The starting design is a 77-residue minibinder that lays its fifth β-strand against a thioredoxin domain-containing protein from unclassified Acidobacteriota, at a site made mostly of loops. Binding has not been measured, and every structure and effect described here is a computed prediction.

Target sequence: MAAGEIGSRLPDFSVNDLRGNALSSANFRGKVVLIDFWATWCQPCKKEMPGYQKLADTYGPRGLVVIGFKFDNMPDTEDPLQFAKSIGVHYPLAVATEDVRQRFGGIEGLPTTMIYDRDGILRTKVIGFEYAEKIEQALKPLL

Starting design: SYEVVARYDRDRWRAEVEGPDDPRVLRARVSVQARPLPRGRYRLYLAIEFDYRDGGWVVLPRIVDARPDDDVVVRLP

The two are predicted to dock like this:
Amino acid sequence: MAAGEIGSRLPDFSVNDLRGNALSSANFRGKVVLIDFWATWCQPCKKEMPGYQKLADTYGPRGLVVIGFKFDNMPDTEDPLQFAKSIGVHYPLAVATEDVRQRFGGIEGLPTTMIYDRDGILRTKVIGFEYAEKIEQALKPLL
Amino acid sequence: SYEVVARYDRDRWRAEVEGPDDPRVLRARVSVQARPLPRGRYRLYLAIEFDYRDGGWVVLPRIVDARPDDDVVVRLP
């Protein structure tokens, strides 16, 4: 199963998030993992991410992990942490280097949302803006 | 060797589509309405927003080396 296709596994990664904390895929065994690819120059990302923070708040106790990977292919239009603060987002944010993007099968456009089940299997991939309510419908059966 | 010499939002860009029969190809002439750039080659960092055909509102990143009056051609996936 090729990376980034439905049925593929959550790739291995070990990075530091933007706040300096370790973020390793190994720590998410048994969790439902929502990966969101974003950028400071991505307006639909900015509109989508507050809803994902609400999902993190609501379903974190039930085993949801939300992680944002920020593209590094073009210069930031603002400080990434100030961007997150301005929209109330405090779930882990890390850099999607070229290596990270390739481990996820290559990411063509933003935002891209990927939901992995508790066995680390990709069950949902959404390219483009989506309302959190629809994402919630996809992730609740996996909890 | 990249240098940011100008930063523009989408309200300052004008794009004219050439060949409207192929929705997978966007050709645009990039112009700056507020302040012209000096002659020379520039690296453009483009965040192209559109409604993706089977998806929602999406942004594609593109990096293009161009002169101020060059047409910029972008292929959509």
């Amino acid at each position: 199963m090729a990376a980034g296709e439905i049925g593929s596994r959550l790739p291995d990664f070990s990075v530091n998030d933007l706040r300096g904390n370790a973020l390793s895929s190994a720590n998410f065994r048994g969790k439902v993992v929502l990966i969101d690819f974003w950028a400071t120059w991505c307006q639909p990302c900015k509109k989508e991410m507050p809803g994902y923070q609400k999902l993190a708040d609501t379903y974190g106790p039930r085993g949801l992990v939300v992680i944002g990977f920020k593209f590094d292919n073009m210069p930031d239009t603002e400080d990434p942490l100030q961007f997150a603060k301005s929209i109330g987002v405090h779930y882990p944010l890390a850099v999607a280097t070229e290596d990270v993007r390739q481990r996820f099968g290559g990411i063509e456009g933003l935002p891209t949302t990927m939901i992995y089940d508790r066995d680390g299997i990709l069950r949902t991939k959404v390219i483009g803006f989506e309302y959190a309510e629809k994402i919630e419908q996809a992730l609740k059966p996996l909890l | 060797s990249y240098e940011v010499v100008a930063r523009y939002d989408r309200d300052r860009w004008r794009a004219e589509v050439e060949g409207p029969d192929d929705p997978r190809v966007l050709r645009a002439r990039v112009s700056v309405q507020a302040r012209p750039l000096p002659r020379g080659r520039y690296r453009l960092y483009l965040a192209i927003e559109f409604d993706y055909r089977d998806g929602g509102w999406v942004v594609l990143p593109r990096i293009v080396d161009a002169r101020p009056d060059d047409d910029v051609v972008v292929r959509l996936p």

Along strand 5, binder W57 makes a backbone-to-backbone hydrogen bond with target F129, and binder V59 does the same with target L110. W57 also rests against target Q43, P44, K47 and F129, while V59 meets target W41, C42 and P44. Between them, binder V58 lies on target G109, L110 and G128. Farther along, binder P61 sits against target W41, F71, N73 and M74, and binder I63 touches that same methionine. From strand 4, binder A47 meets target W41 and binder Y45 covers target M74 and P75.

Each candidate makes substitutions in the working design, the best binder so far, and is compared with it.

## Candidate 1: Y45→F and L46→M

Predicted binding after Y45→F and L46→M is far worse than that of the working design. Both positions are on strand 4, where Y45 covers target M74 and P75 and L46 only grazes M74. The candidate cannot be placed reliably on the target, so there are no new contacts to read, and this pair alone cannot show which substitution is responsible.

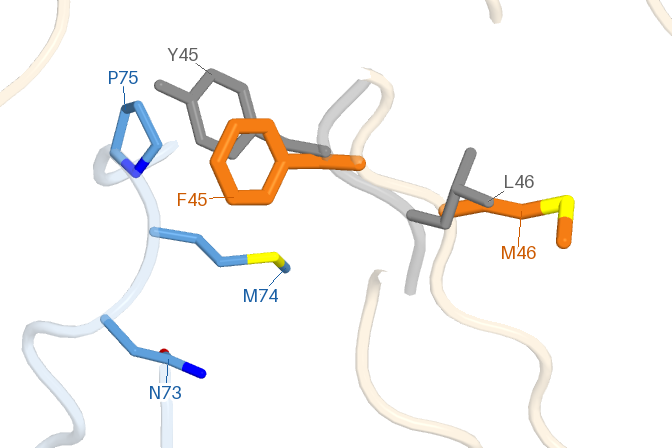
Y45→F and L46→M, with the candidate laid onto the earlier design's pose, old side chains in gray, new ones in orange and target N73, M74 and P75 in blue. Dashes in these pictures mark polar contacts in a single prediction; the text counts only contacts that most of the models share.

## Candidate 2: D71→E

With D71→E, the binder is expected to bind the target far less avidly. This binder loop residue has no stable contact with the target, and glutamate keeps its charge while adding just a methylene group. Even so, no dependable binding arrangement emerges, a loss the contacts do not explain.

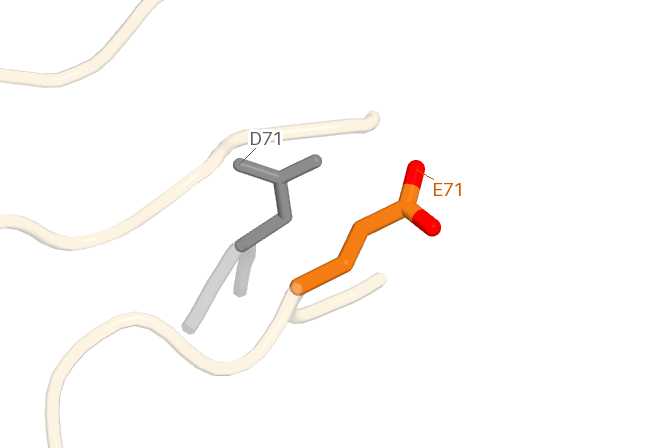
D71→E, with no target residue close enough to be drawn.

## Candidate 3: Y45→F

With Y45→F, modelled binding weakens sharply. Phenylalanine keeps the ring that lay on target M74 and P75 and lacks only the hydroxyl, yet the binder no longer has a well-defined position. This substitution could therefore account for candidate 1 by itself. The hydroxyl may matter, although candidate 2 suggests that the starting design is also easily unsettled.

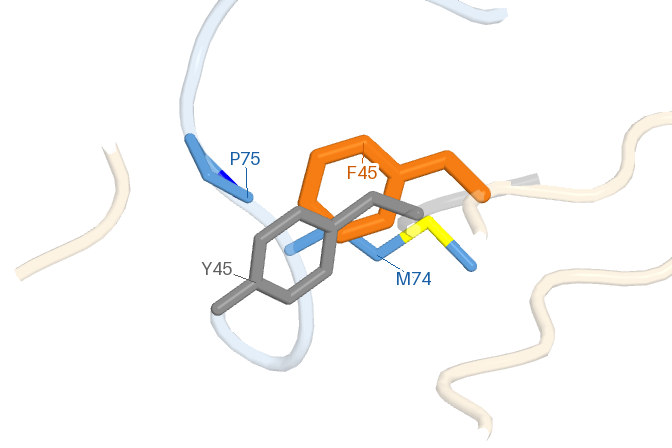
Y45→F beside target M74 and P75.

## Candidate 4: W13→Y

Predicted affinity for W13→Y is severely compromised. Binder W13, on strand 2, makes no lasting contact with the target, but with tyrosine there the placement becomes uncertain. A smaller ring might support the binder's own fold less well; the interface offers no explanation.

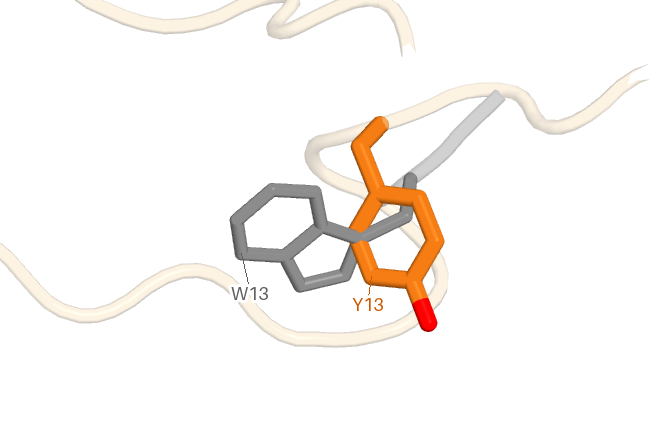
W13→Y, with no target residue near enough to show.

## Candidate 5: V59→W and L60→T

With V59→W and L60→T introduced, computed affinity falls steeply. Binder V59 fits against target W41, C42 and P44 while its backbone bonds to L110, whereas binder L60 merely brushes target E108 and G109. The candidate finds no convincing fit. Tryptophan may be too bulky to let the backbones pair, though its effect cannot be separated from that of threonine.

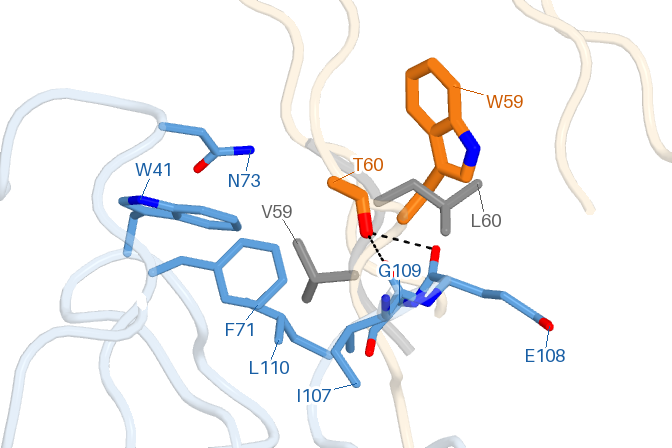
V59→W and L60→T among target W41, F71, N73 and I107 through L110.

## Candidate 6: E16→R and I63→P

Binding after E16→R and I63→P is predicted to be much poorer than that of the working design. The first substitution reverses a charge on strand 2, at a position with no regular target contact. The second replaces the isoleucine that touches target M74. Proline lacks a backbone NH and often distorts strands, which could explain why the complex is now ill-defined, but the charge reversal may contribute.

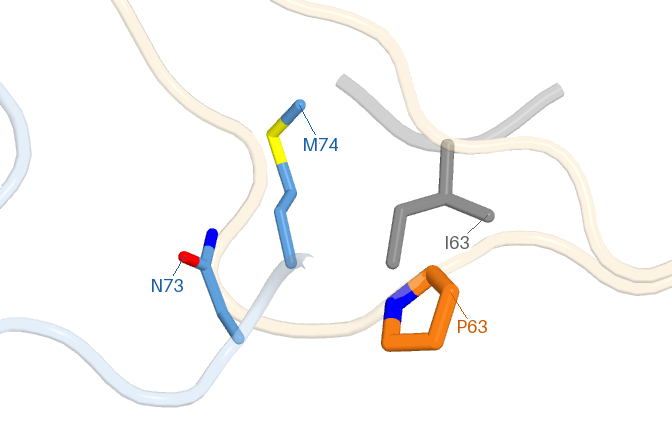
I63→P beside target N73 and M74.

## Candidate 7: I63→P and V73→T

With I63→P and V73→T, the binder is expected to hold the target far less tightly. Binder V73, on strand 6, does not consistently touch the target, while binder I63 leans on target M74. Again there is no trustworthy placement. Proline is the common suspect in this candidate and the previous one, although neither tests it alone.

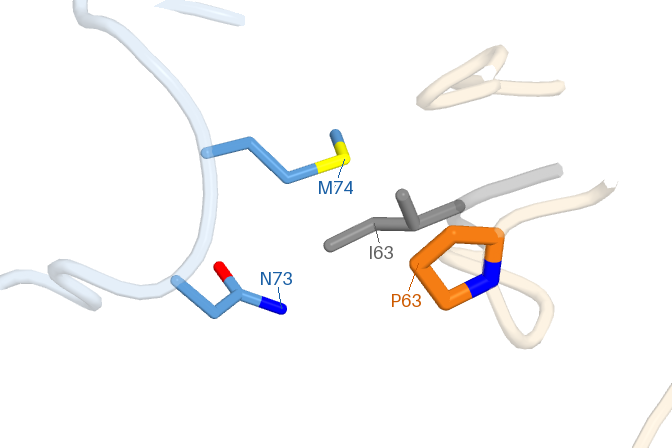
I63→P near target N73 and M74, with the candidate laid onto the earlier design's pose.

## Candidate 8: L46→P

With L46→P, predicted binding weakens greatly. Binder L46 only skims target M74, but it lies between binder Y45 and A47, which both bear on the target. Proline may distort strand 4 and displace these neighbours, which would fit the loss of a clear binding position. The starting design is still the working design.

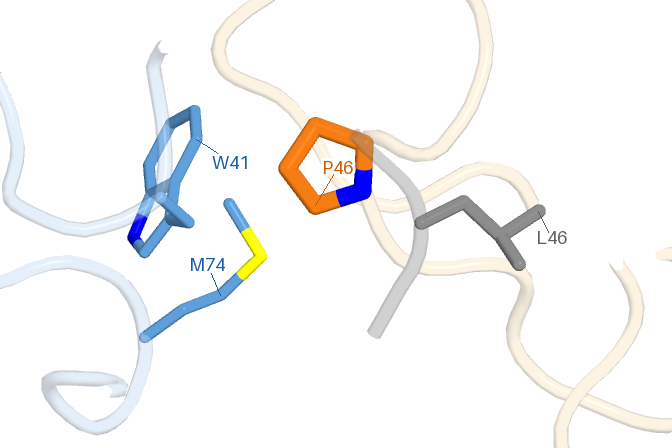
L46→P beside target W41 and M74.

## Candidate 9: D51→T

Modelled affinity for D51→T is improved. Neither side chain at this strand 4 position keeps contact with the target, but elsewhere binder Q33 gains a hydrogen bond to the backbone of target P75. Threonine is β-branched and generally suits strands better than aspartate, so it may help indirectly by steadying the sheet. D51→T is carried forward into the working design.

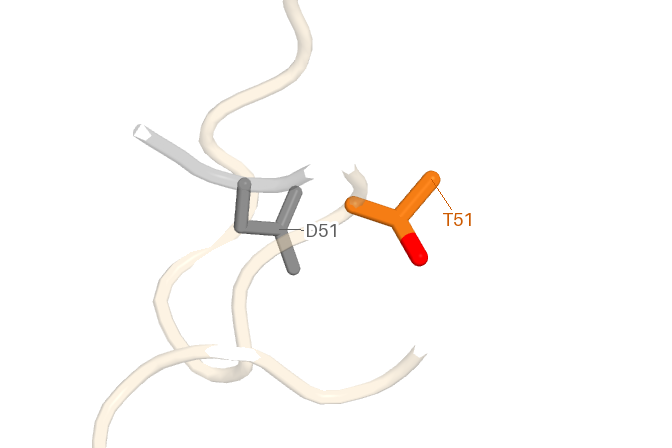
D51→T, with no target residue within drawing distance.

## Candidate 10: R27→S and R62→G

With R27→S and R62→G introduced, predicted affinity rises substantially. Binder position 27, on strand 3, has no persistent target contact before or after, and position 62, on strand 5, just grazes target M74 as either arginine or glycine. The contacts leave the gain unexplained. Shedding long, positively charged side chains may suit the binder's fold or its approach to the target, but neither substitution can take the credit alone. Both join D51→T in the working design.

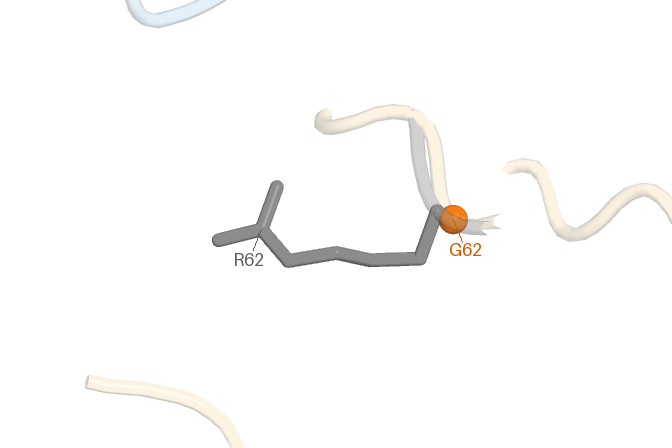
R62→G, with no target residue close enough to appear.

## Candidate 11: Y45→D and V59→Y

Computed binding after Y45→D and V59→Y is far worse than that of the working design. Binder D45 meets target N73 instead of covering M74 and P75. Binder Y59 only brushes target E108, giving up valine's fit against W41, C42 and P44 and the backbone bond to L110.

The whole binder shifts: its Q33 and R35 lose target P75, and its W57 loses target Q43. Binder S31 now touches target M74, and binder R43 forms a salt bridge with target E98 but also nears the like charge of target R101. These new contacts apparently cannot replace the old. As in candidate 5, a large aromatic at position 59 is a plausible cause, though again it is not isolated.

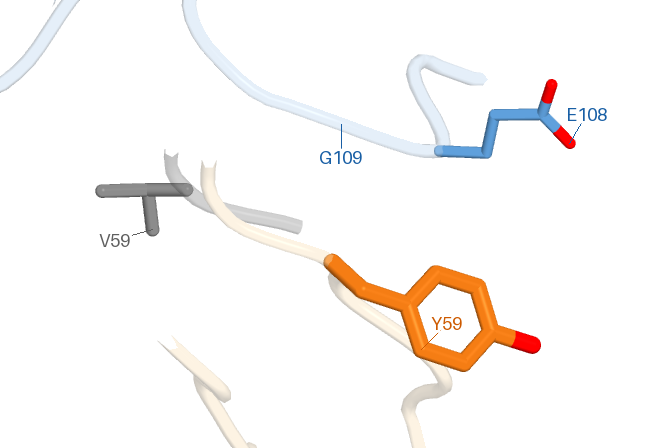
V59→Y near target E108 and G109, with the old binder laid onto the new pose.

## Candidate 12: P61→D

With P61→D, the binder is predicted to bind less avidly. In the working design, P61 nestles against target W41 and M74. Aspartate keeps the W41 contact and hydrogen-bonds to target N73, but loses M74. The new bond probably does not repay the cost of drawing a charged group out of water onto a largely nonpolar patch.

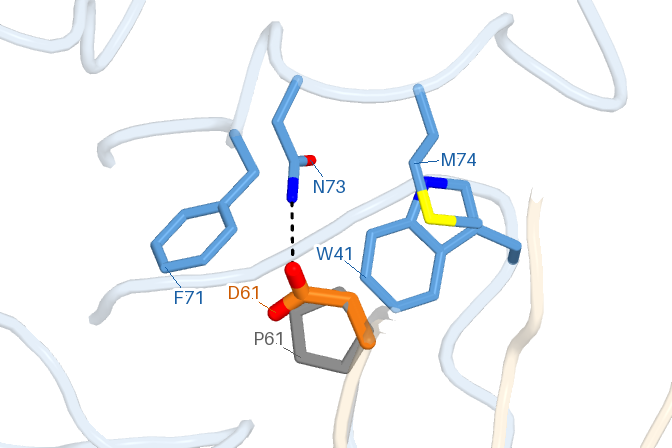
P61→D among target W41, F71, N73 and M74.

## Candidate 13: R35→D and I63→T

With R35→D and I63→T, modelled binding weakens. Binder R35 reaches from strand 3 to lie on target P75, which the shorter aspartate hardly reaches. Threonine at binder position 63 loses target M74, and so does binder P61. Thinner coverage of this nonpolar stretch of loop is a likely cause, with each substitution's share unknown.

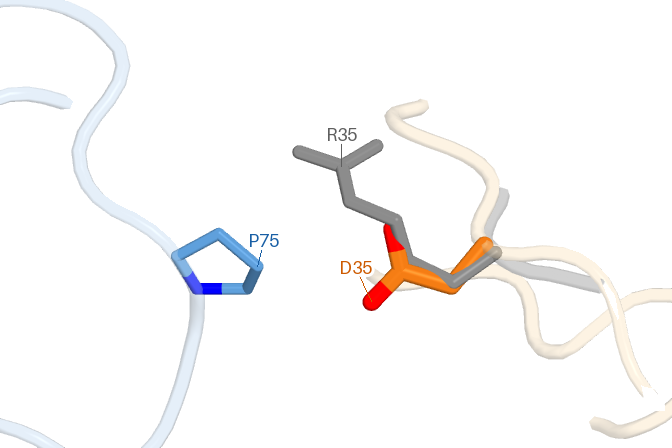
R35→D beside target P75.

## Candidate 14: Q33→M

Predicted affinity for Q33→M is essentially unaltered. On strand 3, glutamine's hydrogen bond to the backbone of target P75 gives way to methionine lying against target P75 and T77. The added packing seems to offset the lost bond. The working design keeps Q33.

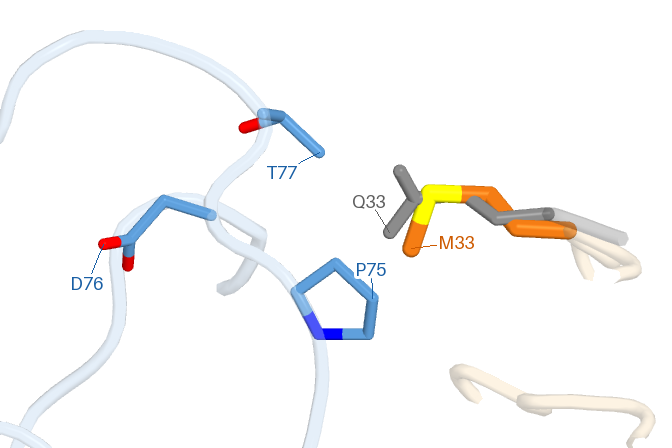
Q33→M beside target P75, D76 and T77.

## Candidate 15: A47→L

With A47→L introduced, computed affinity falls. Alanine touches target W41, and leucine reaches M74 as well. Binder P61 also picks up target F71, and binder I63 picks up target N73. However, binder Q33 loses its hydrogen bond to target P75, binder R35 comes off that proline, and binder V59 loses target C42. The larger side chain appears to gain local contact at the expense of the wider fit.

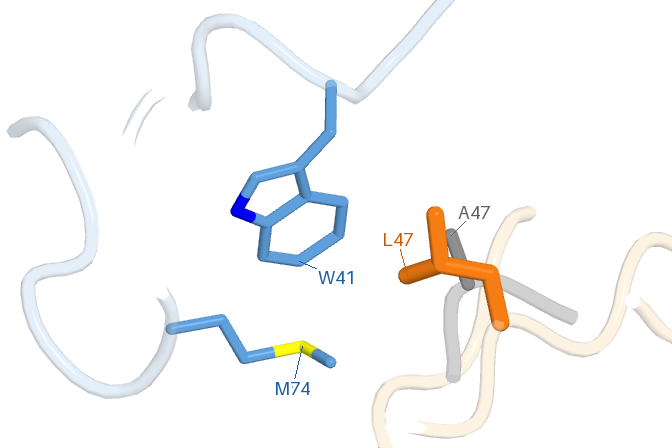
A47→L beside target W41 and M74.

## Candidate 16: L26→A and V72→A

Predicted binding after L26→A and V72→A is on par with that of the working design. These binder positions, on strands 3 and 6, make no sustained target contact before or after, which is consistent with the lack of effect. Neither substitution is kept.

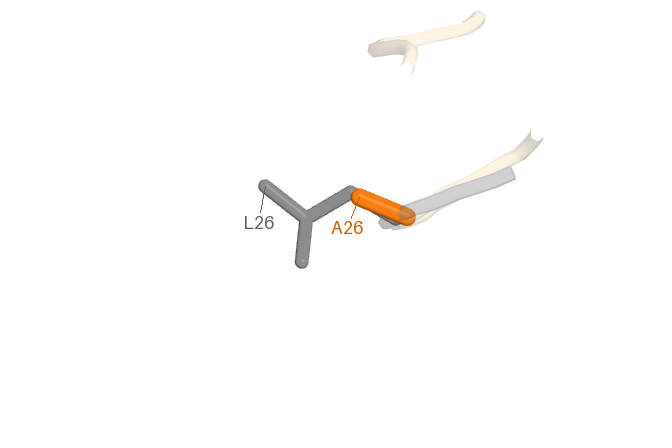
L26→A, with no target residue near enough to be drawn.

## The resulting design

The best design overall is candidate 10, carrying R27→S, D51→T and R62→G. It is predicted to bind far better than the starting design, with a well-defined interface.

Final design: SYEVVARYDRDRWRAEVEGPDDPRVLSARVSVQARPLPRGRYRLYLAIEFTYRDGGWVVLPGIVDARPDDDVVVRLP

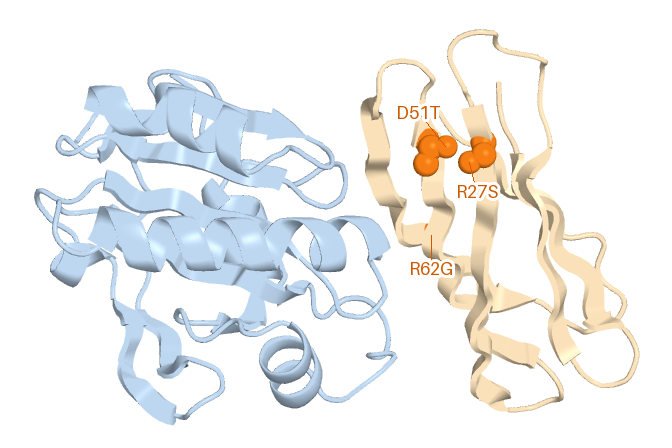
The whole final complex, with the target in pale blue, the binder in pale orange and side chains that differ from the start as orange spheres.

## What this target wants

The predictions favor a binder strand whose backbone pairs with target F129 and L110, here through W57 and V59, with V58 lying on target G109 and G128. Binder W57 and V58 are never varied, so the case for them rests on contacts alone. Around target W41, compact nonpolar side chains are favored: binder A47, V59 and P61. Target M74 and P75 are covered by a tyrosine at binder position 45, a hydrophobic side chain at 63 and a long one at 35, while position 33 accepts either hydrogen-bonding glutamine or nonpolar methionine.

In the binder, the predictions argue against leucine at 47, aspartate at 61, proline at 46 and, at least in the starting design, even the conservative Y45→F, W13→Y and D71→E. Large aromatics at 59 and proline at 63 also look unfavorable, though they appear only in paired substitutions. The favored combination keeps the contact residues intact and adds T51 and the S27 and G62 pair, all at positions that touch the target little or not at all.